# Mutating an antibody Fv against RecX

The target is the bacterial regulatory protein RecX: MEKSKSKDSKSFAAALRVLSRRDRSETELRQKLEQFGFSLSAIDTAIAKCREYNYLNDERYALERARSFMRSGRGVGVKIMFDLRRRGIDELTAQHAVEAAAAEFSPTQILHEQLNRRFPTFNYDTANAQERRRVVSFFQRRGFGLEAIFQVVKQNQLDH

The starting Fv, numbered sequentially along its heavy (H:) and light (L:) chains: VH: QVHLVQSGAEVKEPGSSVTVSCKASGGTSEDDMISWVRQAPGQGLEWMGGIIPGDGFATSAQRFQGRVTFTADESTTTVYMDLSSLRSDDTAVYYCAREELLPSKDDPGRRTPYMASWGQGTLVTVSS VL: EIVMTQSPATLSLSSGERATLSCRASRSVDKYLAWYQQKPGQAPRLLIYDASNLATGFSARFAGSGSGTEFTLTISSLQSEDSAIYYCQQNYRPFRYTFGQGTKVEIK

This is the structural model for those sequences.
């Protein structure tokens, strides 16, 4: 009785305080509770309660994070997959989140908006090879496929 | 059945504070949140925050942070909402509501808390 | 913050008619949506939870549907006791619950 009311008895409240600030993956929450010094048993119990009350939900976390990447233009596709896997999201859940976000936000429209904002004077037909590589690599690092990149940069030139 | 009984109506001066109590009886879980929702005359519902009595975790909606405090008394199964620095637009009926885990018929393994049990409401009038 | 928008503001219908109330979320809330019924001078009552599950004590005339951003509450044959204000509420984001502004249902 007295041991269950020690530090470990506060593990659920500590989890809720972490989650009340922002959504977390299960892996992130577990790491935070470990840093606070709770026993593994207390952490498992707190995680189970958070999942039962839907305070913790990796599917929700992954989808909302994928949407955030798409809205901000920080990345698409494999860029998002890599980020979610680093957050402890399993591959199937991460893939579903990326697919759902791509169905909601157009990667082509995002690419077009980012091109105009970040490279407003870029002209594919007049740019030298170094400039072309720089722009293409910028979008590749954000997870865009080469076919989509070329389609947009060449189409944007024709609209001039 | 869960019964939530709230304290009586209050008339307050601007700048003062109010405490509304909510006593729970029946099959309550100490891990269930008691939420607070207010309703200004003729207006809609506004979630203010809540408390999980068993461990004392409390949270509030951003708009009320710094003005509202939730506390619990385990010995009496009562939770309290304290709202400070009252102004005329705080005139409202204040409800407590217990969130209960309810199963989905479409997905029986999916359980989510919803405000299933409500107190009768407490009218707080802030004189102008 | 997830904004919940209800339409219409007021719905005036004759007894026996079908009522259709709309609730839109500013971002997807999956199926984490509740409907509440509130009669004058009373506390709200949970009517629908998890978008489509009817709460205990309500007639099967009430049905909820939808997911994502678009949700509907239907009353198949409006009765006088159904005159009330109906609120939708999302609990998709824990500790950041928001309500719609309400739809008032009246019997002519």
């Amino acid at each position: 009785m007295e041991k269950s009311k020690s530090k470990d008895s506060k593990s659920f409240a500590a989890a809720l305080r972490v989650l009340s600030r922002r959504d977390r993956s299960e892996t992130e929450l577990r790491q935070k509770l470990e840093q606070f010094g709770f026993s593994l048993s207390a952490i498992d119990t707190a995680i189970a309660k958070c999942r039962e009350y839907n305070y913790l939900n990796d599917e929700r976390y992954a989808l909302e994070r994928a949407r955030s990447f798409m809205r901000s233009g920080r990345g698409v596709g494999v860029k998002i997959m890599f980020d979610l896997r680093r957050r402890g999201i399993d591959e199937l859940t991460a893939q579903h989140a990326v697919e759902a976000a791509a169905a909601e936000f157009s990667p082509t429209q995002i690419l077009h908006e980012q091109l105009n904002r970040r490279f407003p004077t870029f002209n594919y037909d007049t740019a030298n090879a170094q400039e072309r590589r720089r722009v293409v690599s910028f979008f590749q690092r954000r997870g865009f496929g080469l076919e989509a990149i070329f389609q947009v940069v060449k189409q944007n030139q024709l609209d001039h | 059945q869960v019964h939530l009984v709230q304290s009586g109506a209050e008339v307050k001066e601007p700048g003062s504070s109010v405490t509304v109590s909510c006593k729970a009886s029946g099959g309550t879980s100490e891990d269930d949140m008691i939420s607070w929702v207010r309703q200004a005359p003729g207006q809609g519902l506004e979630w203010m925050g809540g408390i999980i009595p068993g461990d004392g975790f409390a949270t509030s909606a951003q708009r009320f942070q710094g003005r509202v405090t939730f506390t619990a008394d385990e010995s009496t199964t009562t939770v309290y909402m304290d709202l400070s620095s009252l102004r005329s637009d705080d005139t409202a009926v204040y409800y407590c509501a217990r969130e209960e885990l309810l199963p989905s018929k479409d997905d029986p393994g999916r359980r989510t808390p919803y405000m299933a049990s409500w107190g009768q409401g407490t009218l707080v009038t802030v004189s102008s | 913050e997830i904004v919940m928008t209800q339409s219409p503001a007021t719905l005036s219908l004759s007894s026996g008619e079908r009522a259709t109330l709309s609730c839109r979320a500013s971002r997807s809330v999956d199926k984490y949506l509740a409907w509440y019924q509130q009669k004058p001078g009373q506390a709200p009552r949970l009517l629908i939870y998890d978008a489509s599950n009817l709460a205990t004590g309500f007639s099967a005339r009430f049905a909820g549907s939808g997911s994502g951003t678009e949700f509907t509450l239907t009353i198949s044959s409006l009765q006088s006791e159904d005159s009330a204000i109906y609120y939708c509420q999302q609990n998709y984001r824990p500790f950041r619950y928001t309500f719609g502004q309400g739809t008032k249902v009246e019997i002519k």

All structures and effects on binding described here are computed predictions, plausible but never measured.

Variant 1. H:R111T scored far below the starting design, the first incumbent. The arginine, in CDR-H3, had only grazed target E52, and threonine made no stable contact at all. The Fv shifted on the target: H:D31 lost its packing against target Y53, H:F57 left target R17, and L:Y92 lost a hydrogen bond to target E64. Such a faint original contact hardly explains the damage, so the short, β-branched threonine may have altered how the loop sat.

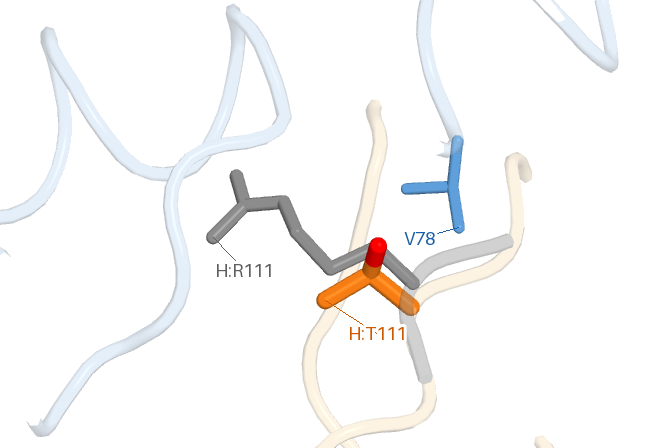
H:R111T near target V78, with the old binder overlaid on the new pose, the old side chain in gray, the new one in orange and the target in blue. These views use one predicted model apiece and draw its polar contacts as dashes; some don't hold up in repeat predictions, and the text doesn't count them.

Variant 2. H:T112A was predicted to strengthen binding and became the incumbent. This CDR-H3 threonine had packed against target N54, whereas alanine only brushed target E52, Y53 and N54. Elsewhere, L:Y32 gained a hydrogen bond to N54, while H:D31 lost its packing on Y53. The smaller side chain probably left room for N54 to pair with the light-chain tyrosine. A residue can give up a contact of its own and still benefit the modelled interface.

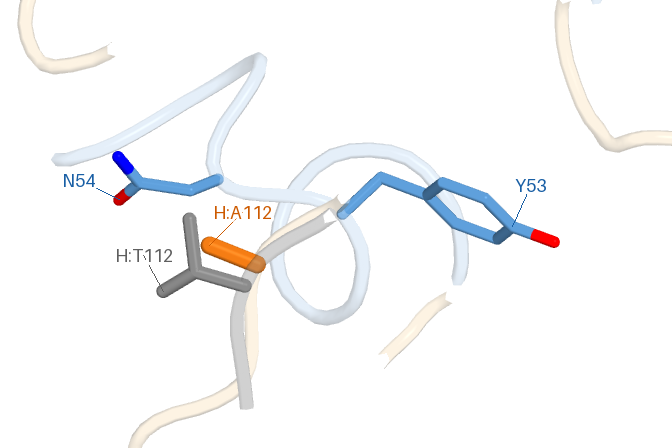
H:T112A beside target Y53 and N54.

Variant 3. With H:L101F, the modelled interface deteriorated sharply, and the mutation was dropped. Leucine in CDR-H3 had rested on target E52 and Y53, while phenylalanine lay against Y53 and Y55. CDR-H1 suffered too, as H:D31 stopped packing on target K49 and H:D32 lost its hydrogen bond to Y53. An aromatic ring can look attractive beside tyrosines, but here its bulk seems to have disturbed the neighbouring contacts.

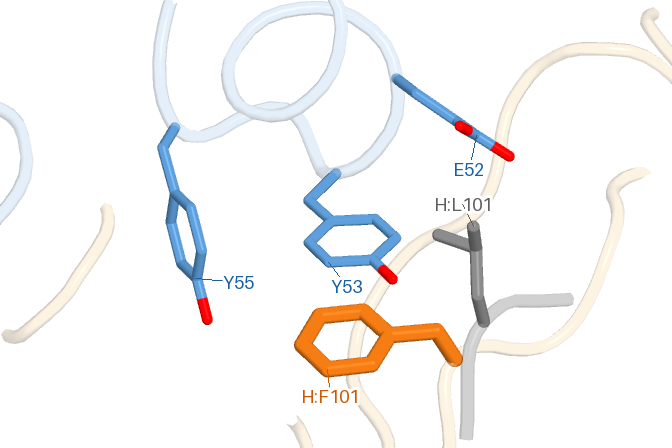
H:L101F with target E52, Y53 and Y55.

Variant 4. L:N91L came out behind the incumbent in the prediction and was not kept. Both asparagine and leucine at this CDR-L3 position made only marginal contact with target N54, so the contacts do not explain the loss. Leucine is similar in size but has no side-chain hydrogen-bonding groups, and the amide may have helped to organize the loop.

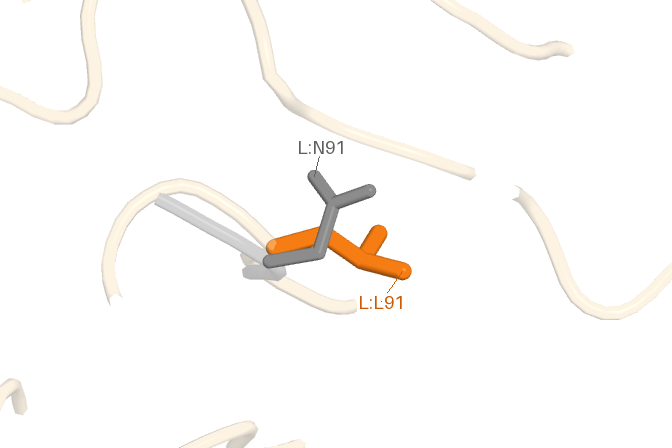
L:N91L, with no target residue close enough to be drawn.

Variant 5. H:D55H was expected to enhance affinity, and it joined H:T112A in the new incumbent. Aspartate in CDR-H2 had packed against target A13. Histidine packed against target F12 instead, and H:D31 recovered its contact with Y53. A largely neutral imidazole ring is a better partner for a phenyl ring than a carboxylate, which is costly to strip of water. That better match with a hydrophobic patch plausibly accounted for the gain.

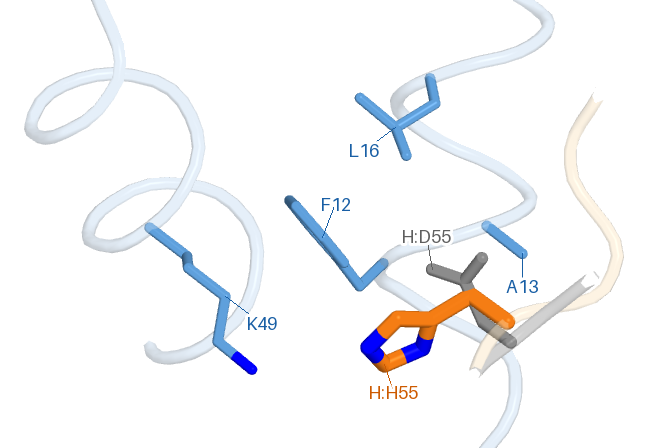
H:D55H with target F12, A13, L16 and K49.

Variant 6. H:R111P scored level with the incumbent, which stayed in place. By this stage the arginine formed a salt bridge with target E52, and proline replaced it with simple packing on the same residue. L:R27 also came to lie against the like-charged target R67. The positive charge at H:111 therefore appeared dispensable. Proline may have preserved a loop shape that threonine did not, although the two were tested in different backgrounds.

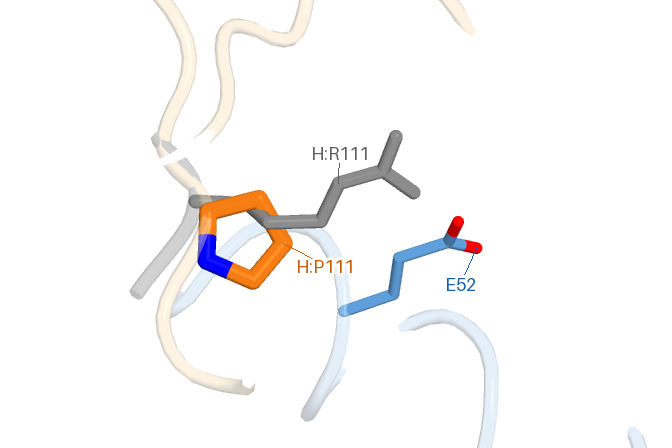
H:R111P next to target E52.

Variant 7. L:S28Y left predicted binding essentially unchanged and was not adopted. Serine in CDR-L1 had scarcely reached target R67, whereas tyrosine packed against both L63 and R67. A ring suits the aliphatic parts of those side chains, but the added contact lay at the edge of the site, where it may have been too exposed to matter.

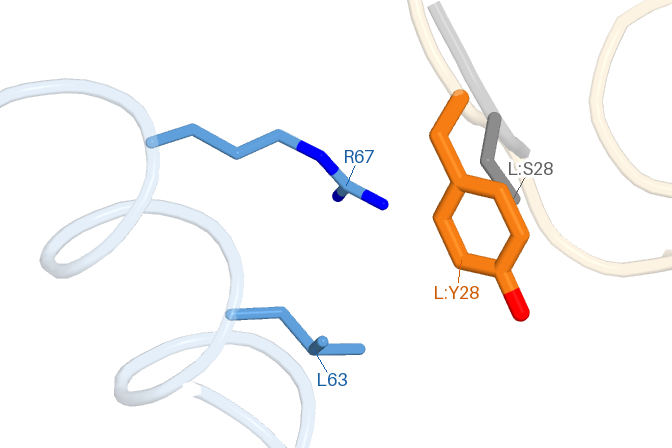
L:S28Y with target L63 and R67.

Variant 8. For H:S29G, the prediction was a tie, so serine remained. This CDR-H1 residue had made glancing contact with target Y53, and glycine had no persistent contact. The serine side chain apparently contributed little.

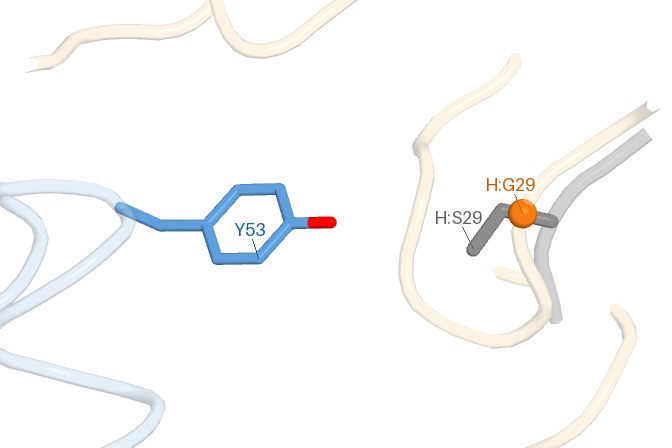
H:S29G near target Y53.

Variant 9. H:D31S neither improved nor worsened the modelled interface appreciably, and the incumbent stood. Aspartate in CDR-H1 had packed on target F12, K49 and Y53 and formed a salt bridge with K49. Serine kept only the Y53 contact, and H:P113 lost its own packing on Y53. The contacts alone would have suggested a loss. One possible explanation is that a surface salt bridge barely repays the cost of desolvating its charges.

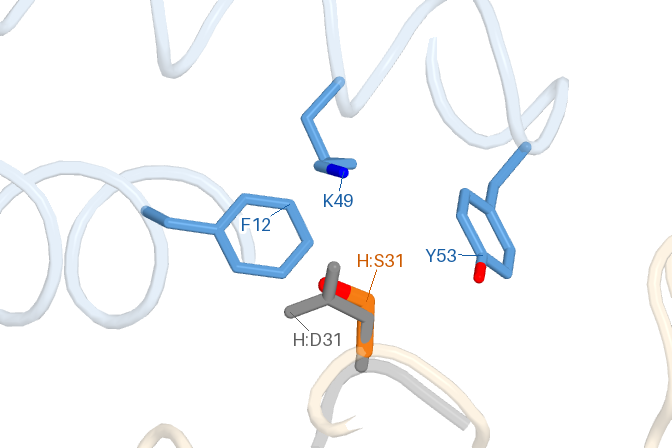
H:D31S with target F12, K49 and Y53.

Variant 10. L:R27T came out even in the prediction and was set aside. The CDR-L1 arginine had formed a salt bridge with target E64, but also sat near the positive charge of target R71. Threonine made a hydrogen bond to target R67 instead. L:R93 took over the salt bridge with E64, while L:Y92 lost its hydrogen bond to that residue. On this surface of mixed charge, the gains and losses probably cancelled.

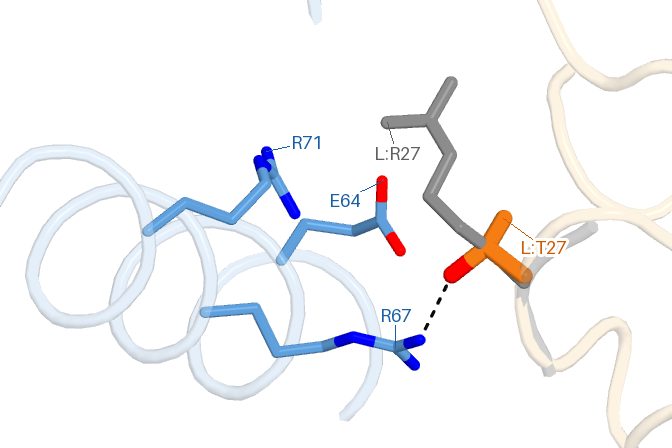
L:R27T with target E64, R67 and R71.

Variant 11. H:I52L was expected to leave affinity about where it was, and isoleucine was retained. It had lightly touched target L16 and Y55 from CDR-H2, whereas leucine packed on target F12. H:H55 gained packing and a hydrogen bond with target S9, and H:D31 gained a backbone hydrogen bond to Y53. Either aliphatic isomer seemed to suit this hydrophobic patch, and the extra hydrogen bonds brought no clear advantage.

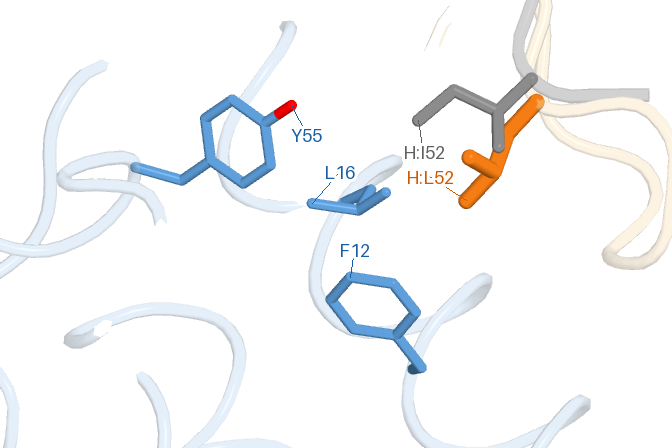
H:I52L with target F12, L16 and Y55.

Variant 12. L:Y92N was predicted to weaken binding severely and was discarded. The CDR-L3 tyrosine had packed on target R60 and E64, with a backbone hydrogen bond to R60 and another hydrogen bond to E64. Asparagine held no lasting contact. In addition, L:R96 lost its hydrogen bond to the backbone of target R21, and L:R93 approached the like-charged R60. Since the E64 hydrogen bond had been lost without penalty in variant 10, the ring's packing and the loop placement it supported were probably what mattered.

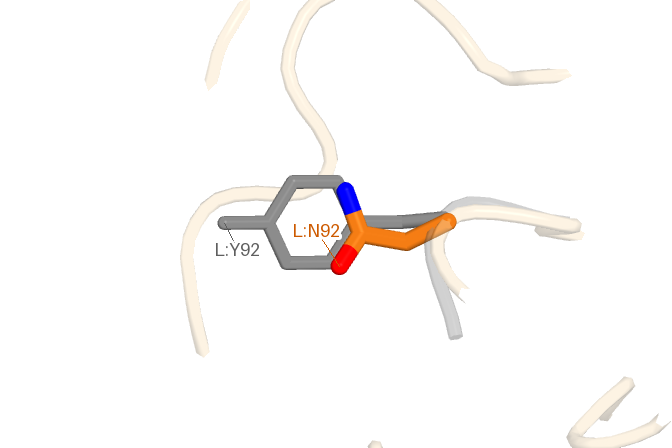
L:Y92N, with the old binder overlaid on the new pose and no target residue near enough to be drawn.

Variant 13. H:E99L scored about the same as the incumbent and was not carried forward. Glutamate in CDR-H3 had just reached target Y55, and leucine made no consistent contact. L:Y92 again lost its hydrogen bond to E64, and L:R27 moved near target R67. Exchanging a charge for a hydrophobe likely mattered little because this position was hardly engaged with the target.

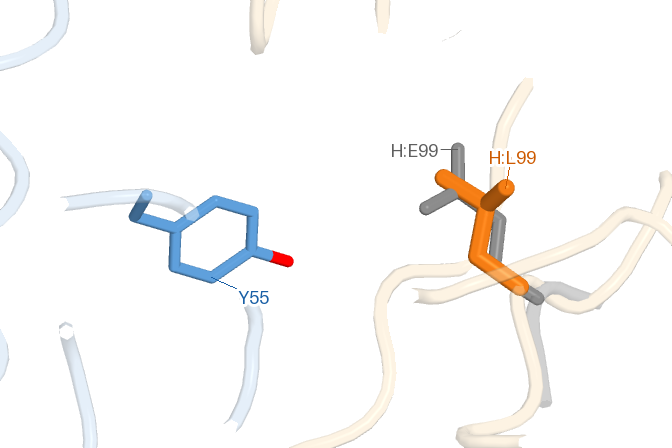
H:E99L near target Y55.

Variant 14. With H:L101I, predicted binding held steady, and leucine stayed. Isoleucine kept the packing on target Y53 but gave up E52. Like charges also drew together, L:R27 with target R67 and L:D30 with target E59, at no evident cost. Since both isoleucine and phenylalanine lost the E52 contact, the large penalty in variant 3 more likely came from the size and shape of the ring.

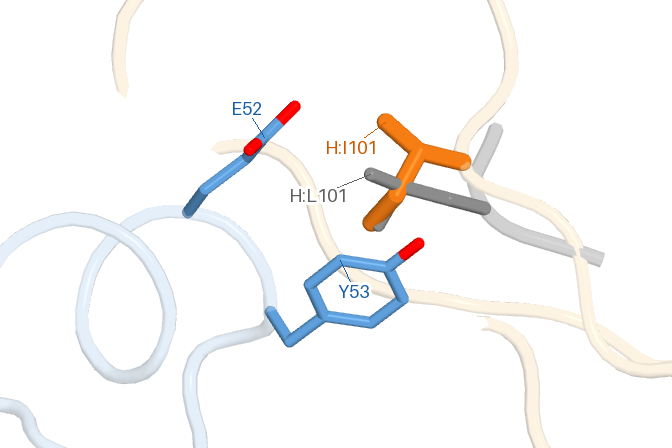
H:L101I with target E52 and Y53.

Variant 15. H:R111K made no real difference to the prediction, so arginine was kept. Lysine preserved the salt bridge with target E52 and also packed against it, as befits another long, positively charged side chain. Arginine, lysine and proline thus all stayed in touch with E52 and scored alike, while threonine had lost touch and scored far below.

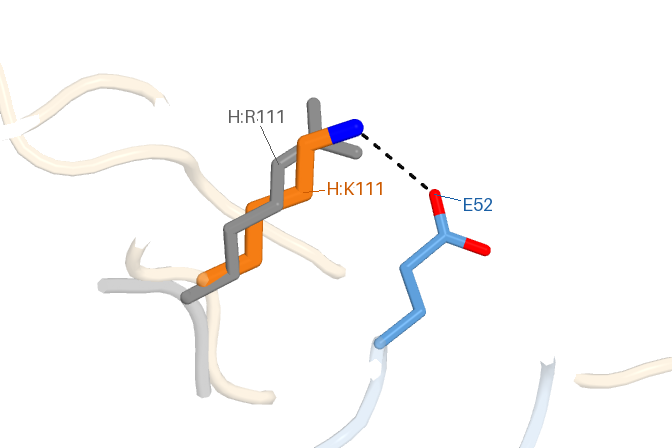
H:R111K beside target E52.

The best design overall was H:T112A+H:D55H, from variant 5. It scored far above the starting Fv, and its interface was predicted with confidence.

Its sequences: VH: QVHLVQSGAEVKEPGSSVTVSCKASGGTSEDDMISWVRQAPGQGLEWMGGIIPGHGFATSAQRFQGRVTFTADESTTTVYMDLSSLRSDDTAVYYCAREELLPSKDDPGRRAPYMASWGQGTLVTVSS VL: EIVMTQSPATLSLSSGERATLSCRASRSVDKYLAWYQQKPGQAPRLLIYDASNLATGFSARFAGSGSGTEFTLTISSLQSEDSAIYYCQQNYRPFRYTFGQGTKVEIK

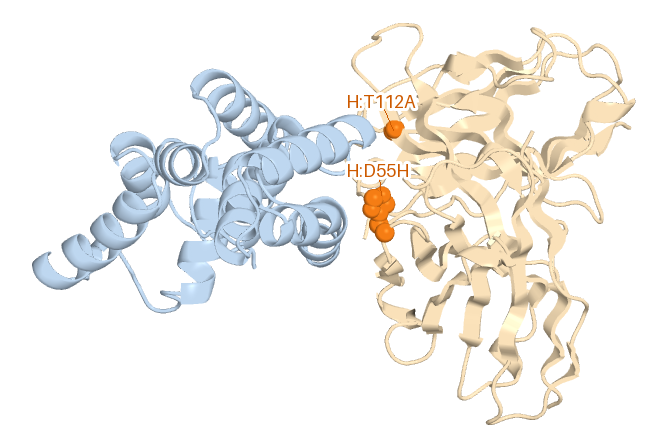
The final complex, with the target in pale blue, the binder in pale orange and the side chains that differ from the start as orange spheres.

Against RecX, the predictions favor tyrosine at L:92, packed on target R60 and E64, and a medium-sized aliphatic residue at H:101, resting on target Y53. They also favor a small side chain at H:112, which appears to let L:Y32 hydrogen-bond to target N54, and histidine over aspartate at H:55, beside target F12. H:111 can be arginine, lysine or proline facing target E52.

Other positions carried the modelled interface but were never mutated, so their preferences remain untested. H:F57 covered target L16, R17 and S20, and H:D32 hydrogen-bonded to Y53. H:P113, L:P94 and L:F95 gathered around target Y55, while L:R96 hydrogen-bonded to the backbone of S20 and R21.

The predictions argue against phenylalanine at H:101, asparagine at L:92, threonine at H:111 and, less strongly, leucine at L:91. Extra packing at the rim and individual surface salt bridges counted for little. What they favor is a close fit around target F12, Y53, N54 and R60 that leaves the neighbouring loops undisturbed.